User: The target is an HxlR family transcriptional regulator from Geodermatophilaceae.

Target sequence: MRVADLPGRPCSLAAALQLVGERWALLAVREVALGNHRFSDIARGTGAPRDRLSARLTALVAAGVLERRPYATAPPRSGYHLTAAGRDLVPVLQALLLWGERWAADRPAVRLHHETAGHGDHPVDGTWTCRTCGEPLAGARPTLTPAGRTLLGLPPEEDPR

Starting minibinder: GGSAMLQITLKITPEERANLRRFLEEEGNRGELEWEFNENIFVYGEIEVDGDVIDVTFEVFSNDEDREITEEEVEAVREEAYRILRDILSQ

All structures and binding outcomes here are computed predictions, not measurements. Is F42I a predicted upgrade?

Reply: No, more of a sidegrade. On binder strand 3, isoleucine rests against target F39 as phenylalanine does, so the starting design remains the parent.

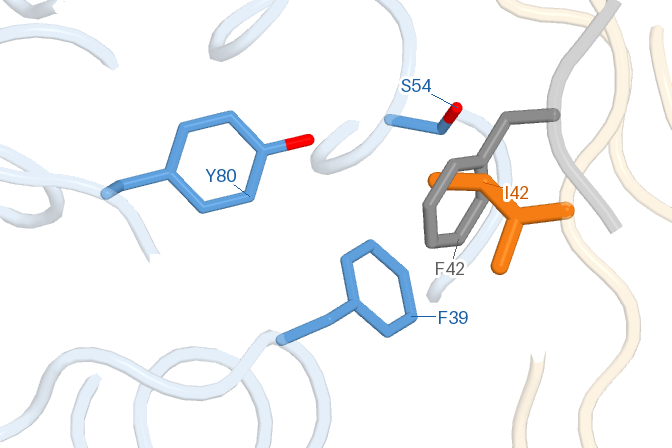
F42I with target F39, S54 and Y80, showing the old side chain gray, the new orange and the target blue. Throughout, dashed lines are the polar contacts of just the one model drawn; the discussion ignores those that don't recur across predictions.

User: Does E34W sacrifice binding strength?

Reply: No, predicted strength is preserved, and the parent stays. On strand 2, glutamate hydrogen-bonds to the backbone of target F39 and S40. Tryptophan instead lies against target R38, F39 and Y71, apparently an even trade.

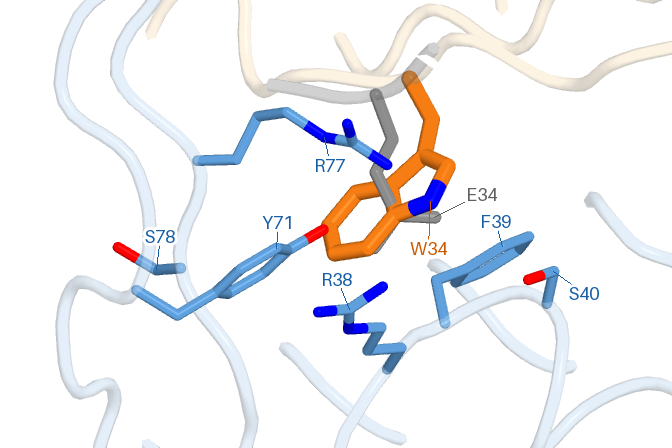
E34W with target R38, F39, S40 and Y71.

User: Is the E34M mutant predicted to strengthen or weaken binding?

Reply: Neither; predicted binding stays about the same. The binder shifts, and M34 forms backbone hydrogen bonds with target P76, R77 and S78. Binder E27 gains salt bridges while binder E32 loses one, perhaps balancing out. The parent keeps E34.

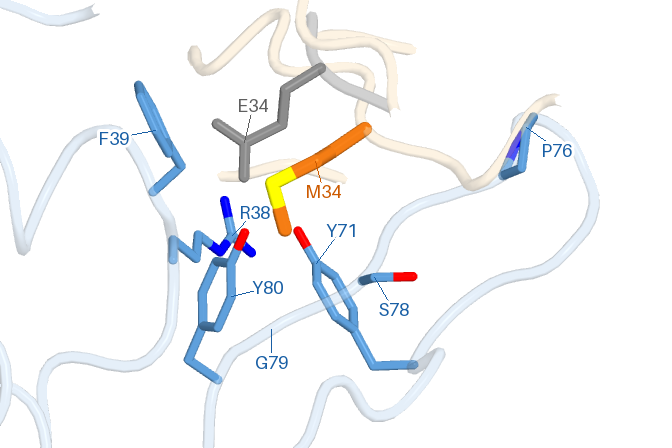
E34M with target P76, S78 and Y80.

User: Is R22F+E34W an upgrade?

Reply: No, a predicted downgrade, so both are dropped. Binder R22, on helix 1, only grazes target A74 in the parent. The mutant cannot be placed reliably, so contacts offer no explanation. E34W alone is neutral, which points to R22F or the combination.

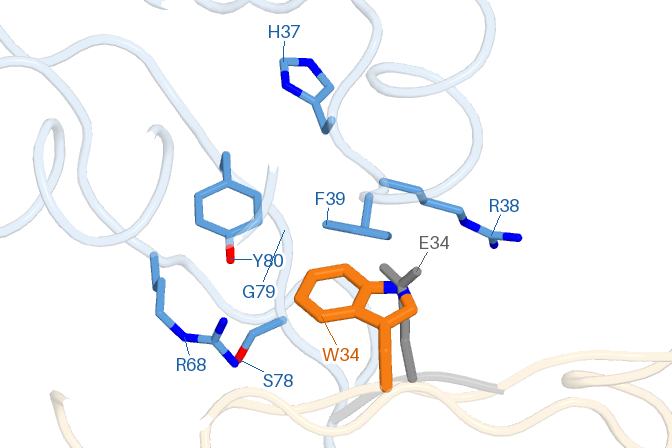
The E34W mutation with target R38, F39 and Y80.

User: Does I84V sacrifice binding strength?

Reply: No, predicted strength improves, and this becomes the parent. Both side chains reach from helix 2 to target P75, and binder N63 gains a hydrogen bond to target S54. The smaller valine may settle better against the proline ring.

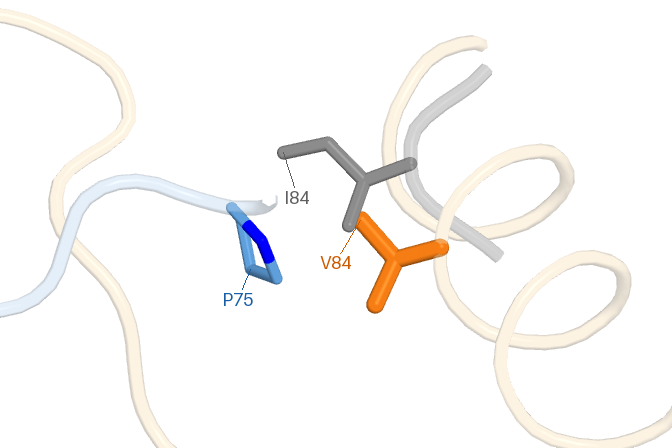
I84V with target P75.

User: Is E46R predicted to strengthen or weaken binding?

Reply: Predicted to weaken it, so the parent keeps E46. This strand 3 glutamate forms a salt bridge with target R50. Arginine puts a positive charge there instead, and binder E59 also loses its bridge to that residue. Repulsion is the likely cause.

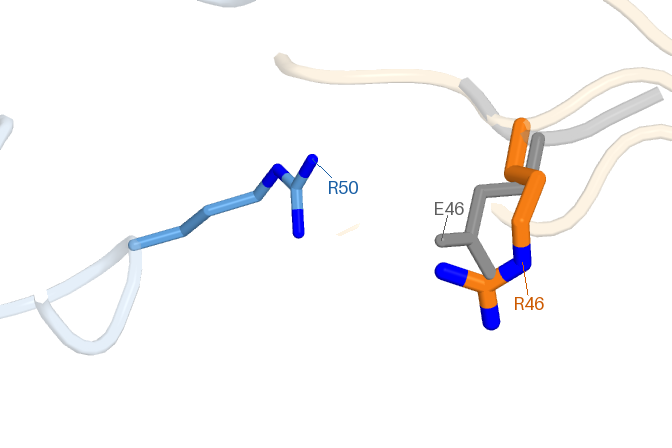
E46R with target R50.

User: Is E36Y an upgrade?

Reply: Yes, a large predicted upgrade, and the new parent. On strand 2, glutamate hydrogen-bonds with target P76 and S78. Tyrosine instead lies against target R68 and hydrogen-bonds to target Y80. A ring with a polar tip seems to suit this patch, supplying packing and a hydrogen bond together.

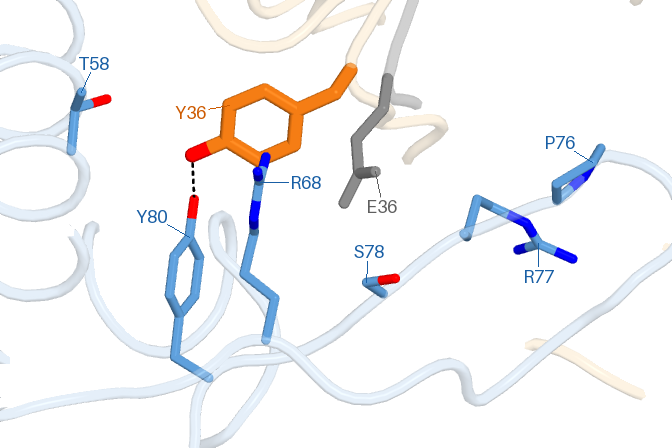
E36Y with target R68, P76, S78 and Y80.

User: Does F42I sacrifice binding strength in this parent?

Reply: Yes, much predicted strength is sacrificed, so binder F42 stays. Isoleucine now loses target F39 and only brushes target S54, while binder F23 loses its packing against target P75 and R77. The same mutation is neutral in the starting design, suggesting that the fit with I84V+E36Y depends more on phenylalanine's reach.

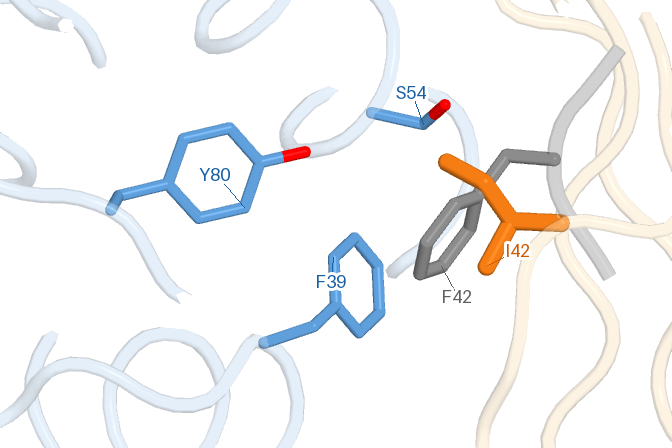
F42I with target F39, S54 and Y80.

User: Is E34Y predicted to strengthen or weaken binding?

Reply: Predicted to weaken it greatly, so it is dropped. Tyrosine keeps the hydrogen bond to target F39's backbone, adds packing there and bonds to target S40, so its own contacts do not explain the result. The cost may lie elsewhere, as binder R30 loses its salt bridge to target D41 and binder Y44 leaves target S40.

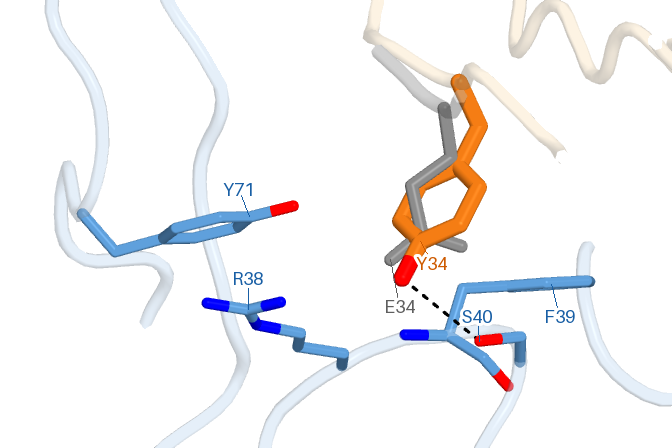
E34Y with target F39 and S40.

User: Is F42M an upgrade?

Reply: No, a predicted downgrade, and the parent stands. Methionine retains contact with target F39, which may explain why it costs less than isoleucine in this parent. A flexible chain probably matches that ring less well than another aromatic ring does.

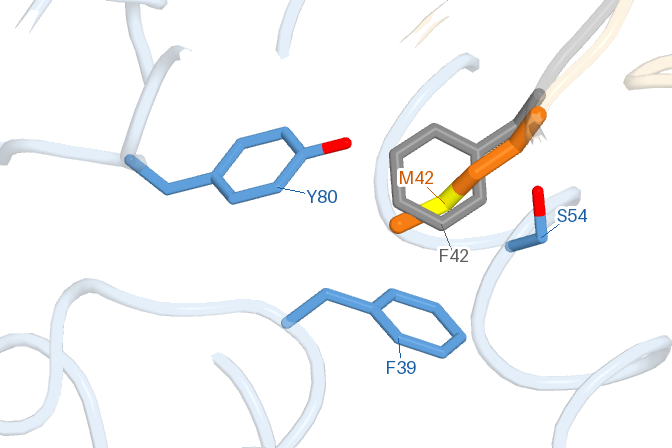
F42M with target F39, S54 and Y80.

User: Does F61K sacrifice binding strength?

Reply: Yes, predicted strength is sacrificed, and the parent is unchanged. On strand 4, phenylalanine covers target R50, D51 and S54. Lysine gains a salt bridge with target D51 but loses target S54. The bridge probably cannot repay the lost packing and a positive charge beside target R50.

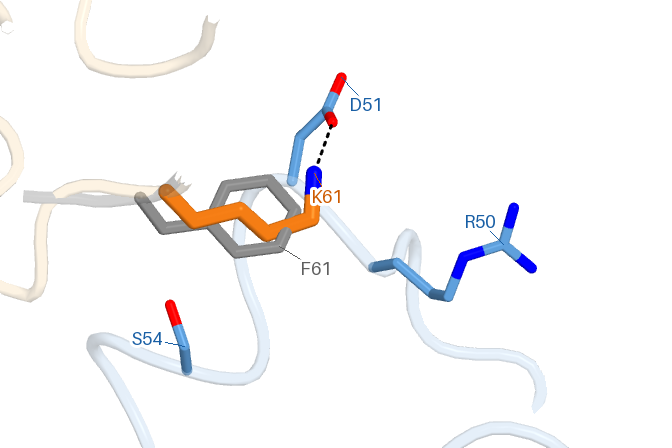
F61K with target R50, D51 and S54.

User: Is Y36D predicted to strengthen or weaken binding?

Reply: Predicted to weaken it, so the binder keeps Y36. The pose moves, and aspartate forms a salt bridge with target R68 and hydrogen bonds with target P76 and S78. These seem worth less than tyrosine's packing and its bond to target Y80.

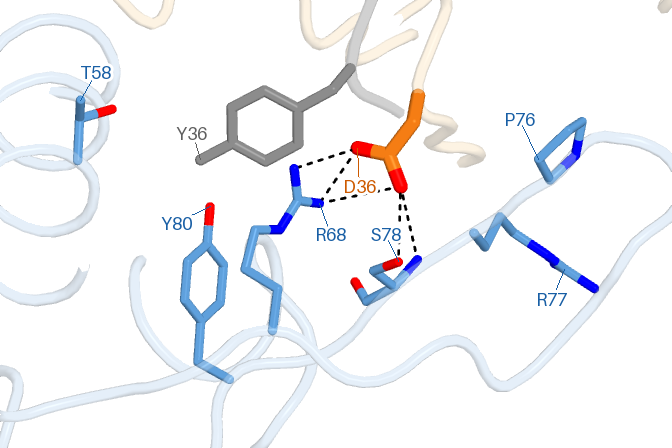
Y36D with target R68, P76, S78 and Y80.

User: Is F61L+D64V an upgrade?

Reply: Yes, a predicted upgrade, and both join the parent. Leucine keeps the contacts with target R50, D51 and S54 and adds target F39, while binder E39 gains a salt bridge to target R68. Binder loop position 64 has no lasting target contact before or after. Neither mutation appears alone, so the credit cannot be divided.

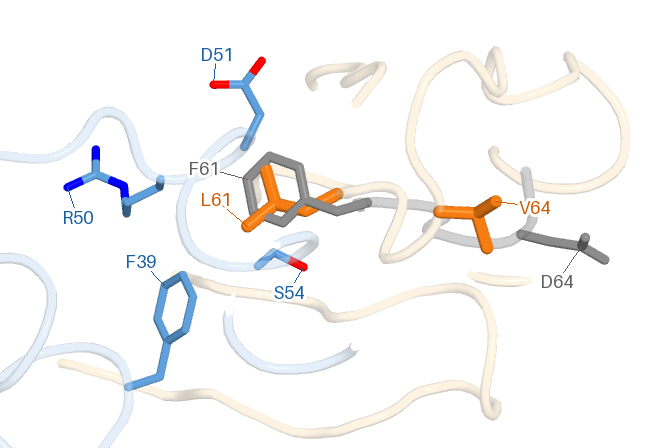
F61L+D64V with target F39, R50, D51 and S54.

User: Does L61V sacrifice binding strength?

Reply: Yes, predicted strength falls sharply, so leucine stays. Valine still touches target R50 and D51 but misses target F39 and S54, and binder Y44 also loses target F39. Valine is probably too short to span this patch.

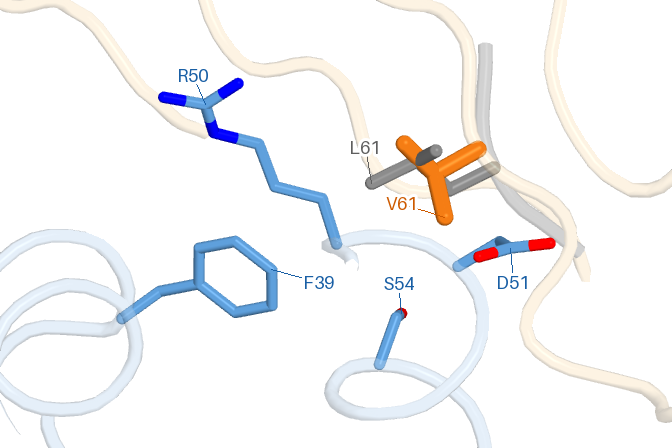
L61V with target F39, R50, D51 and S54.

User: Is E65D predicted to strengthen or weaken binding?

Reply: Neither; predicted binding is about the same, and the parent keeps E65. Either acid forms a salt bridge from this loop to target R56, so length seems to matter little.

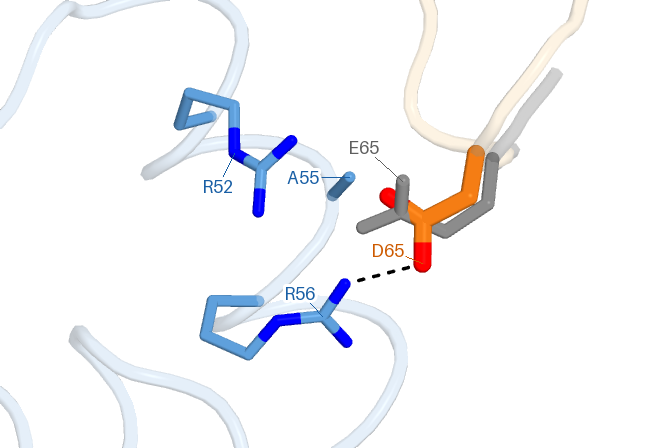
E65D with target R52, A55 and R56.

User: Is G1Y+Y36W an upgrade?

Reply: No, a large predicted downgrade, and neither is kept. In the parent, the terminal G1 only skims target D51, while binder Y36 engages target R68 and Y80. The mutant has no dependable placement from which to read contacts. Replacing that tyrosine with a bulkier ring is a plausible cause, but G1Y may contribute.

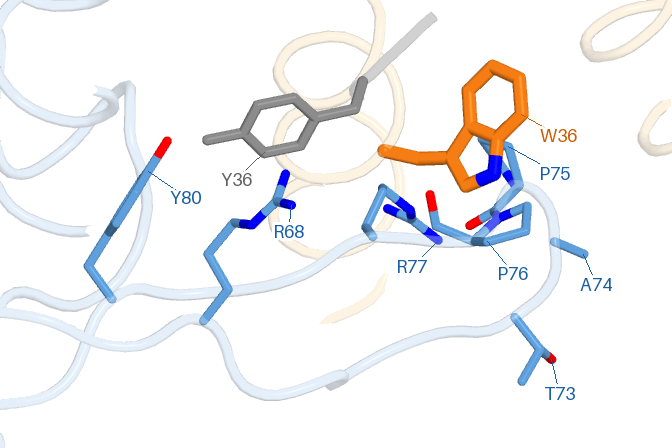
Y36W laid onto the parent's pose, with target R68, P76 and Y80.

User: Which design is best overall, and what does this target want?

Reply: The best carries E36Y+F61L+D64V+I84V and is predicted to bind far better than the start, with a confidently modelled interface.

Its sequence: GGSAMLQITLKITPEERANLRRFLEEEGNRGELEWYFNENIFVYGEIEVDGDVIDVTFEVLSNVEDREITEEEVEAVREEAYRVLRDILSQ

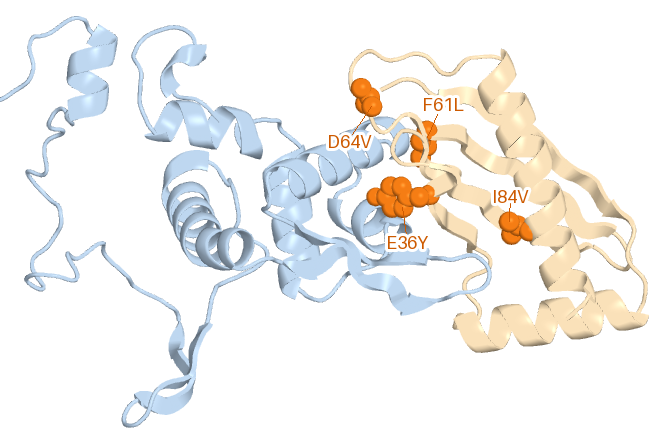
The final complex, with the target pale blue, the binder pale orange and the mutated side chains as orange spheres.

The predictions favor a hydrophobic cluster around target F39, built from binder F42, Y44 and L61, the last accompanied by V64. They also favor tyrosine at binder position 36, facing target R68 and Y80, and a compact valine at 84 against target P75.

Around these, acidic side chains suit the arginine-rich surface: binder E32, E39, E59 and E65 pair with target R44, R68, R50 and R56 respectively, and aspartate serves equally at 65. Binder E34 hydrogen-bonds to the target backbone, though tryptophan and methionine are tolerated there in the starting design.

In the binder, the predictions disfavor positive charge at 46 or 61, valine at 61, an acid at 36 and, once Y36 and V84 are present, tyrosine at 34 or swapping the ring at 42 for isoleucine or methionine.